# Fitting a nanobody to the strand and loops of a leucine-rich repeat protein

The target, a leucine-rich repeat protein from Prevotella sp., poses a mixed chemical problem. Its site combines a strand offering backbone hydrogen bonds, hydrophobic side chains that need covering, and acidic loops that are costly to strip of water. All structures and binding effects here are computed, so they are informed guesses rather than measurements.

Target sequence: METIDNGAFACSRIEQINIPSHIKTIGLSAFRNTGLKSLVIEKSDDDSEKCMICRQAFKHCMQLKKVYLSKNVCLNDDTVFSDCPVLKTIEFDNPEVACK

Starting nanobody, numbered sequentially: QVQLQESGGGLEQAGDSLRLSCAASGLTLSRYSSGWFRQAPGKEREFVAYISSSNGIEYYTNSVKGRFTISRDNAKNTVYLQMNSLKPEDTAVYYCARSSSSVSPGSESGIDYWGQGTQVTVSS

Folding the sequences together gives this model.
Amino acid sequence: METIDNGAFACSRIEQINIPSHIKTIGLSAFRNTGLKSLVIEKSDDDSEKCMICRQAFKHCMQLKKVYLSKNVCLNDDTVFSDCPVLKTIEFDNPEVACK
Amino acid sequence: QVQLQESGGGLEQAGDSLRLSCAASGLTLSRYSSGWFRQAPGKEREFVAYISSSNGIEYYTNSVKGRFTISRDNAKNTVYLQMNSLKPEDTAVYYCARSSSSVSPGSESGIDYWGQGTQVTVSS
């Protein structure tokens, strides 16, 4: 499985998730309105493994405050984490490389 | 006249702190995302920090996380980069930038204005 489908976990009560490095797509609103407190996108030593996080994938995650993205993650736009009121900072590597 | 002007660069020793400022004139920062990029000699310009206008989330490249903090003062139309625990590898020209659109945070493709750059040099 290389894709988490659009809306796949929307409105679930999941509180944390580690997403494996082989996932290539996190779909539109896939985790919208979840109970997530933390998110980890695992890194890969294979620079060809890239993960696109689509629009609003983590929208309205009211408890999300710990986000760790791998070097190969591309955020589709600024809406990926919209309405995450307790999320203050995100670290990730070079977005120009990941989004190509 | 429209410009972004960086200031605060200089020569520091490793472990020191430095605060960069970027004042905007003729354009507004408060409704736009802003960021800092840097270019070391012989290297491509790289993303350092970005603050989103829509939700205030601060994005950092991994090498500066925990040491650098981006902030904005809308009343002064100014964005800042607080640089703590400086390392020699932080030596670069630092550029202020404003994004014209909501694109991938830290991507140069959305930048509509660049500052002229301010040199930061960190000796060991």

Initially, binder Glu58 and Tyr60 pair with the target backbone at Lys88, Ile90 and Phe92, while CDR3 reaches target Leu75 and Glu96. Each trial mutates the working design, the best so far.

## Trial 1: N55P, Y59R, S102R, S104E

The prediction for these four mutations is far weaker binding, with no reliable placement. In CDR2, Tyr59 had covered target Leu75, Ile90 and Phe92, a hydrophobic patch that probably suits arginine poorly. In CDR3, Ser104 had hydrogen-bonded to the Leu75 backbone. Binder Asn55 and Ser102 were peripheral, but no mutation can be singled out.

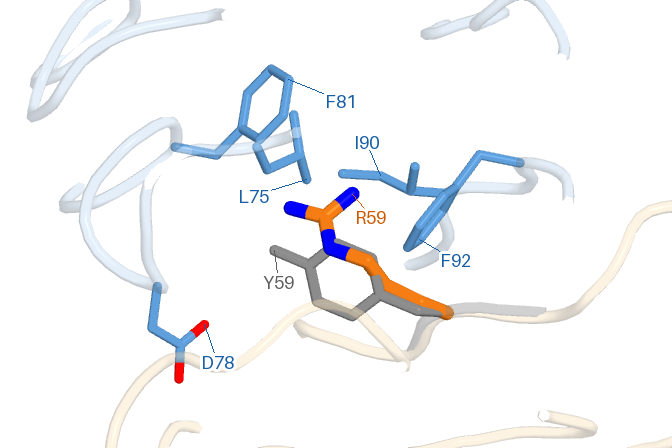
Y59R laid onto the earlier pose, with the old side chain gray, the new orange, and target residues including Leu75, Ile90 and Phe92 blue. These views use one predicted model apiece and draw its polar contacts as dashes; the text goes by what most predictions agree on, which may be fewer bonds.

## Trial 2: Y59I, V103H

This variant is predicted to bind much less tightly, again without a dependable pose. Isoleucine keeps binder position 59 hydrophobic but may lack the ring's reach. Histidine could also contribute, replacing a CDR3 valine that only grazed target Asn76, Asp77 and Asp78.

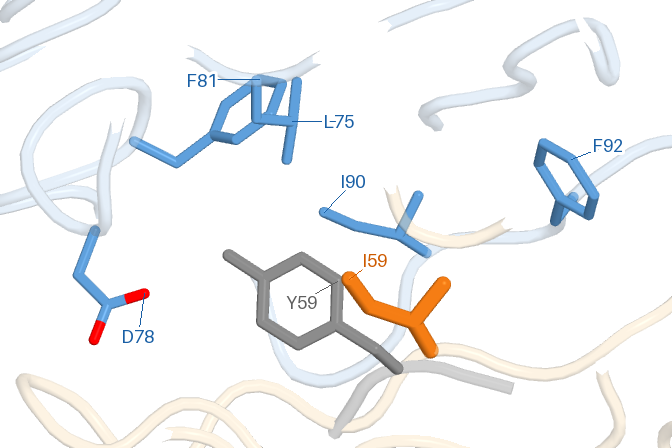
Y59I near target Leu75, Ile90 and Phe92.

## Trial 3: E58H, E108N

The computed call is no real difference, so the working design stays. Binder His58 keeps the main-chain bonds to target Lys88 and Ile90, and Asn108 keeps its backbone bond to target Glu96. Such bonds can survive a change of side chain.

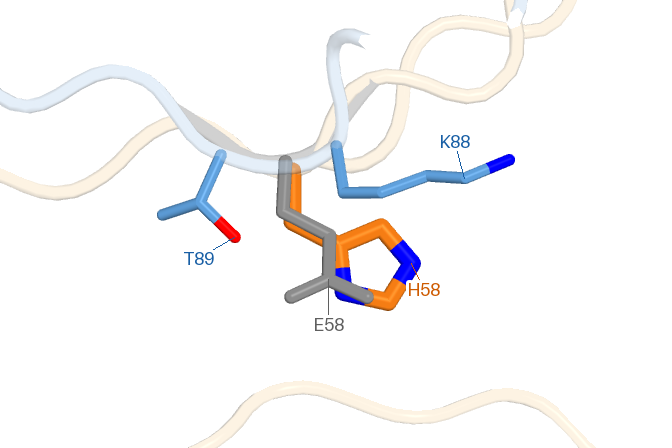
E58H beside target Lys88 and Thr89.

## Trial 4: S102N, E108R

Modelled binding improves, and both CDR3 mutations are carried forward. Arg108 retains the backbone bond to target Glu96 and adds a salt bridge, turning like charges into complementary ones. That is the likelier explanation, since binder Asn102 merely brushes target Asp77, though neither mutation is tested alone.

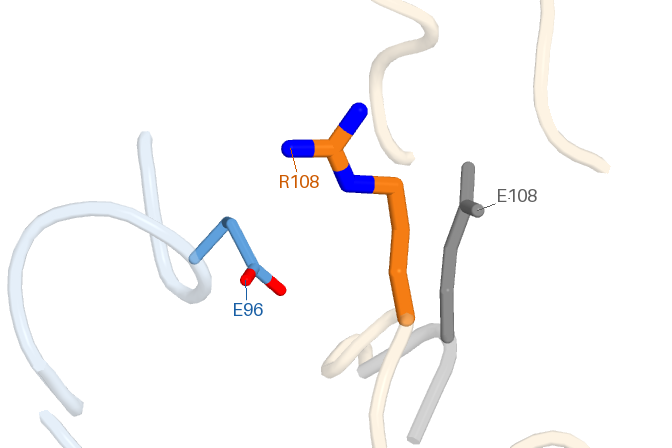
E108R beside target Glu96.

## Trial 5: N55R, V103R

The double arginine variant is expected to bind far more weakly. Binder Arg55, at a previously peripheral position, forms a salt bridge with target Asp83, but Arg103 finds no lasting partner. Binder Ser33 and Ser52 lose their hydrogen bonds to target Asp78, perhaps outweighing the new ion pair.

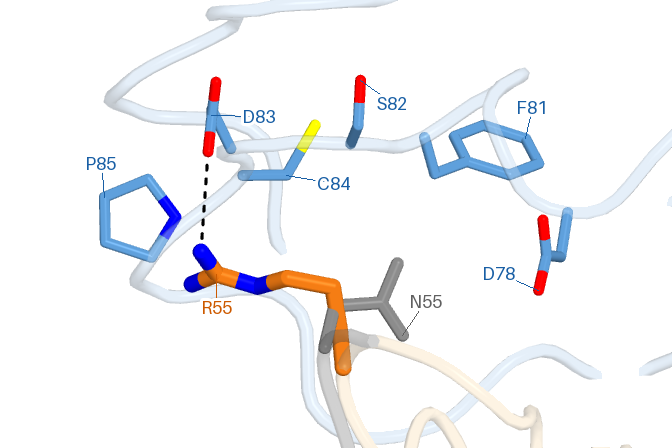
N55R near target Asp78, Phe81 and Asp83.

## Trial 6: Y59S, S104R

Here the prediction is much worse, with no trustworthy pose. Serine is probably too small to cover target Leu75, Ile90 and Phe92 as binder Tyr59 did. Arginine may also crowd the spot where binder Ser104 bonded to the Leu75 backbone.

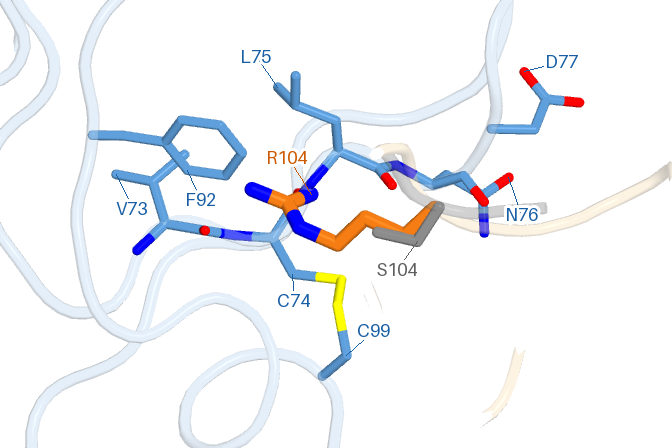
S104R laid onto the earlier pose, near target Leu75, Asn76 and Asp77.

## Trial 7: E58D, Y59E, P105Y, S109T

Computed binding falls sharply, and the placement becomes uncertain. Glu59 would bring charge to the target's hydrophobic patch, while Tyr105 replaces a compact proline lying against target Leu75, Asp77 and Asp78. Either could be responsible, as could the changes at strand-pairing Glu58 and peripheral Ser109 of the binder.

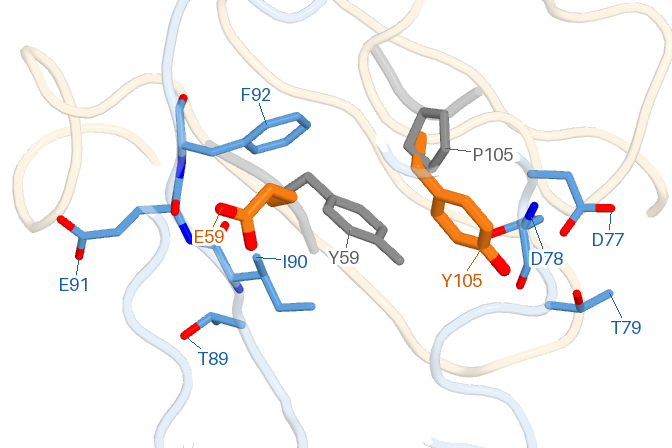
P105Y and Y59E laid onto the earlier pose, near target Asp77, Asp78, Ile90 and Phe92.

## Trial 8: G106N, S107Y

This variant is predicted to bind more tightly and becomes the working design. Where binder Gly106 hardly reached the target, Asn106 hydrogen-bonds to the backbone of Val73 and Leu75 and rests against Phe92 and Cys99. Its amide seems well suited to exposed main chain. Binder Tyr107, like the serine before it, makes only light contact, and Arg108 no longer holds target Glu96.

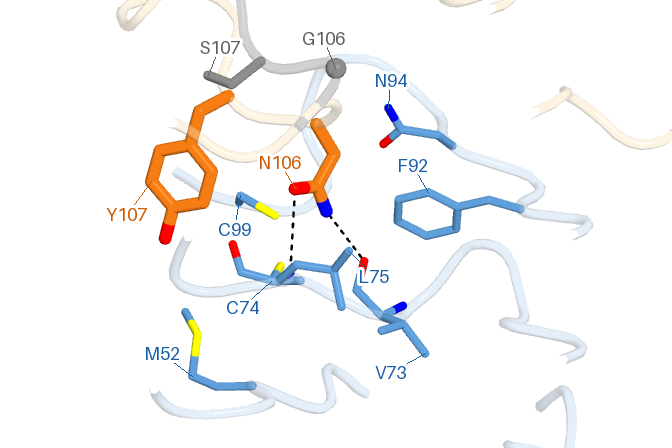
G106N and S107Y near target Val73, Leu75, Phe92 and Cys99.

## Trial 9: R31D, S104F, Y107F, R108V

The modelled verdict is worse. Binder Phe104 extends the serine's contact with target Leu75 to Phe92, and Phe107 settles against target Pro95 and Ala98. Binder positions 31, in CDR1, and 108 have no stable contact before or after. These contacts do not explain the decline.

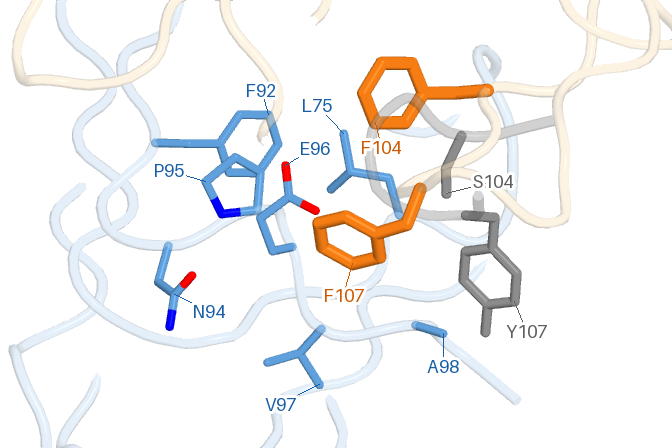
Y107F and S104F near target Leu75, Phe92, Pro95 and Ala98, with the old binder laid onto the new pose.

## Trial 10: S54D, P105R

Predicted binding is heavily impaired. Binder Asp54 gains a hydrogen bond to target Ser82 but presses against the like-charged Asp78. Arg105 abandons the proline's contact with target Phe92 and only skims Asn76. Binder Asn106 loses Val73 and Phe92, suggesting that the proline helped shape the loop.

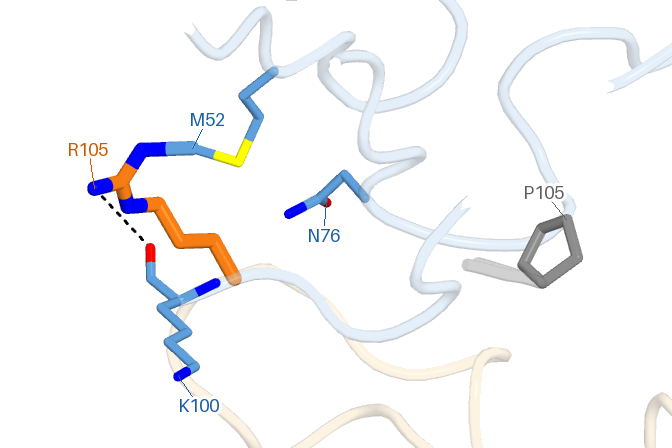
P105R near target Met52, Asn76 and Lys100, with the old binder laid onto the new pose.

## Trial 11: S54G, G56E, Y59D, S104T

This variant is expected to bind far less tightly and has no credible pose. Binder positions 54 and 56 were marginal, and Ser104 lay against target Leu75. Trading Tyr59 for a short acid beside hydrophobic target residues is the chief suspect, though it is not isolated.

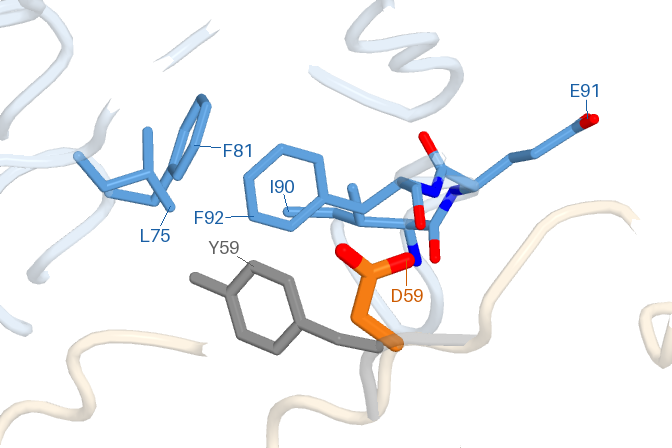
Y59D laid onto the earlier pose, near target Leu75, Ile90 and Phe92.

## Trial 12: S54T, Y107S

The computed outcome is much worse. Binder Thr54 grazes target Asp78 just as serine did, while Ser107 loses the tyrosine's light contacts with target Met52, Leu75, Asn76 and Cys99. Binder Asn106 also loses its bond to target Val73, so the tyrosine may support its neighbour.

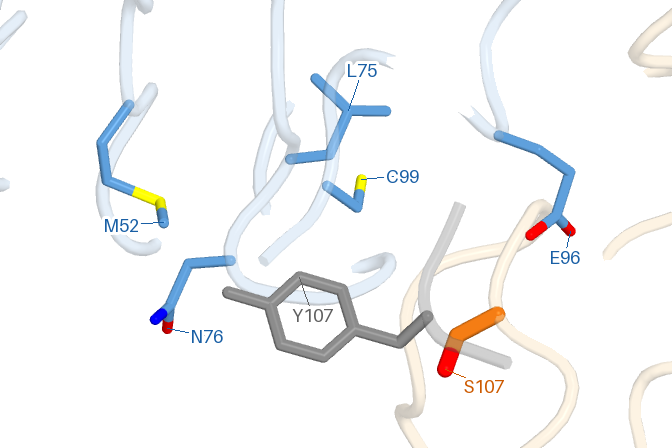
Y107S near target Met52, Leu75, Asn76 and Cys99.

## Trial 13: S33I, N55L

Modelled binding weakens. In CDR1, Ile33 gives up the serine's faint contact with target Asp78, while binder Leu55 leans on target Ser82. Hydrophobic groups may suit this polar corner poorly. The bond from binder Asn106 to target Val73 also disappears, for no evident reason.

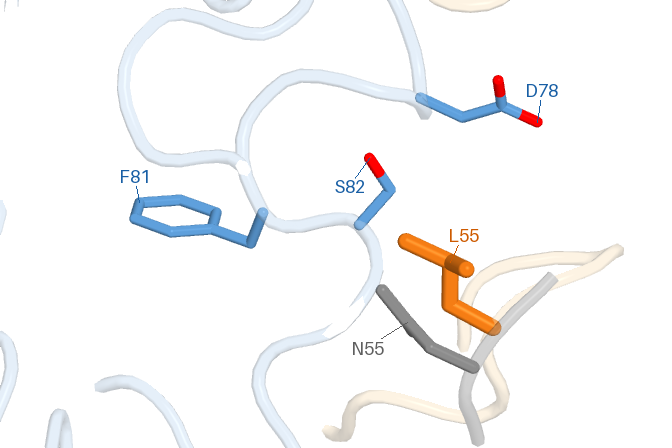
N55L near target Asp78, Phe81 and Ser82.

## Trial 14: V103G, S104G, S109G, G110A

This variant is predicted to bind more tightly, and all four mutations enter the working design. The glycines at 103 and 104 only brush the target's loop from Leu75 to Asp78, and binder positions 109 and 110 stay clear. The gains lie elsewhere: binder Asn106 adds target Pro95 and the Glu96 backbone, and Arg108 reaches Lys100, although Tyr59 leaves Phe92. Glycine's freedom may let CDR3 seat itself better.

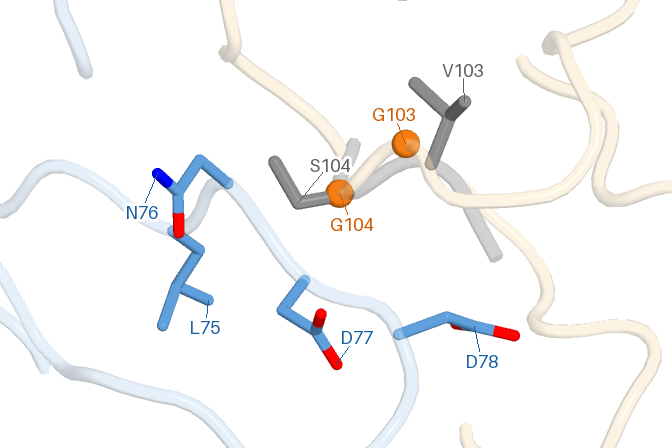
S104G and V103G beside target Leu75, Asn76, Asp77 and Asp78.

## Trial 15: N102S, G103I, N106G, A110Y

The prediction for this set is worse. Binder Gly106 makes main-chain bonds with target Leu75 and Glu96 but loses the asparagine's contacts with Val73, Phe92, Pro95, Val97 and Cys99, plausibly the main cost. Binder Ile103 puts hydrocarbon against target Asp77 and Asp78, while Ser102 and Tyr110 make only glancing contact.

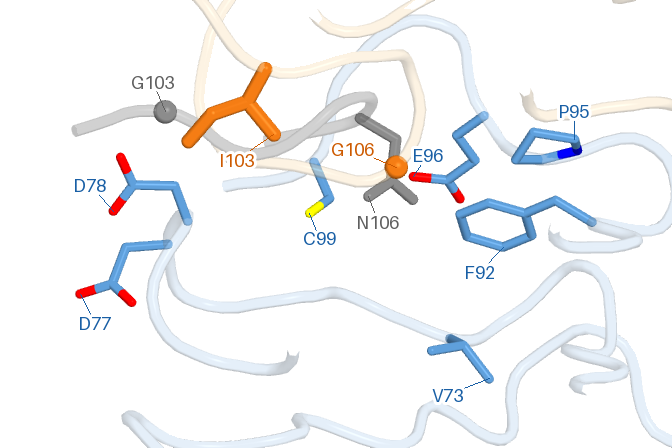
N106G and G103I near target Val73, Asp77, Asp78, Phe92 and Glu96.

## Trial 16: Y107F, R108E

Computed binding declines. Binder Phe107 shifts from the tyrosine's place at target Asn76 to Phe92 and Pro95. Glutamate might seem a better neighbour than arginine for target Lys100, yet Glu108 loses the contacts with Ala98, Cys99 and Lys100. Arginine's fit may matter more here than its charge.

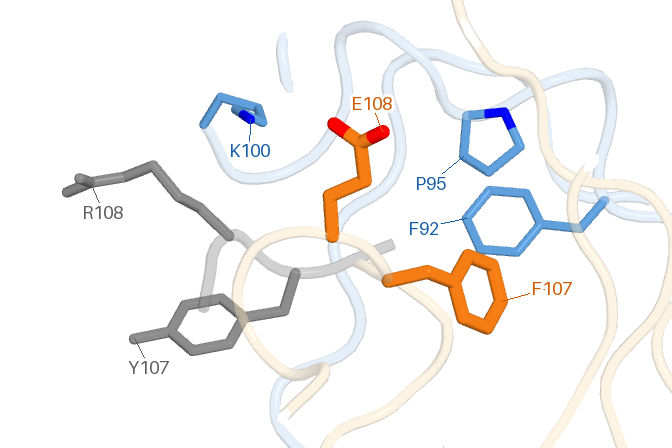
Y107F and R108E near target Phe92, Pro95 and Lys100, with the old binder laid onto the new pose.

## Trial 17: E58D, G103T

This variant is expected to bind far more weakly. Binder Asp58 preserves the strand pairing with target Lys88 and Ile90, but Thr103 loses the glycine's slight contacts, and binder Pro105 and Asn106 both release target Leu75. A branched residue may distort CDR3, although the aspartate cannot be excluded.

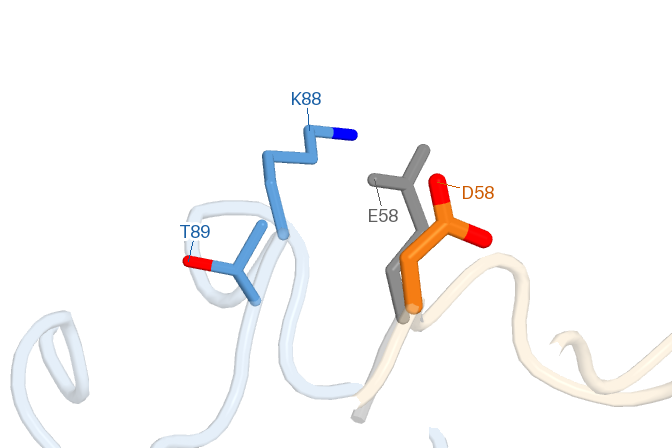
E58D beside target Lys88 and Thr89.

## What this target wants

The best design comes from trial 14 and carries S102N, V103G, S104G, G106N, S107Y, E108R, S109G and G110A, all in CDR3. It has a confidently modelled interface and is predicted to bind far better than the start.

Final sequence: QVQLQESGGGLEQAGDSLRLSCAASGLTLSRYSSGWFRQAPGKEREFVAYISSSNGIEYYTNSVKGRFTISRDNAKNTVYLQMNSLKPEDTAVYYCARSSSNGGPNYRGAIDYWGQGTQVTVSS

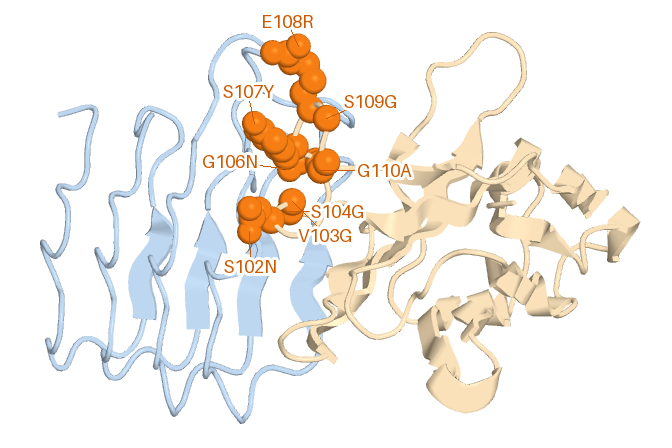
The final complex, target pale blue and binder pale orange, with side chains that differ from the start as orange spheres.

The predictions favor keeping the backbone pairing of binder positions 58 and 60 with the target strand, with Tyr59 covering target Leu75 and Ile90. Every variant replacing that tyrosine loses its pose, though each carries other mutations. Around this core, binder Phe47 and Ile57 supply hydrophobic contact, Lys65 pairs with target Glu91, and small polar residues at 52, 54 and 55 meet target Asp78 and the Phe81 backbone.

In CDR3, they favor glycines at 103 and 104, proline against target Leu75 and Phe92, an amide at 106 to satisfy the target's loop backbone, then tyrosine and arginine. They disfavor bulk at 103 and 104, an acid at 54, and new contacts gained at the expense of the hydrogen bonds around Asn106. Because the mutations come in groups, each of these preferences remains an inference.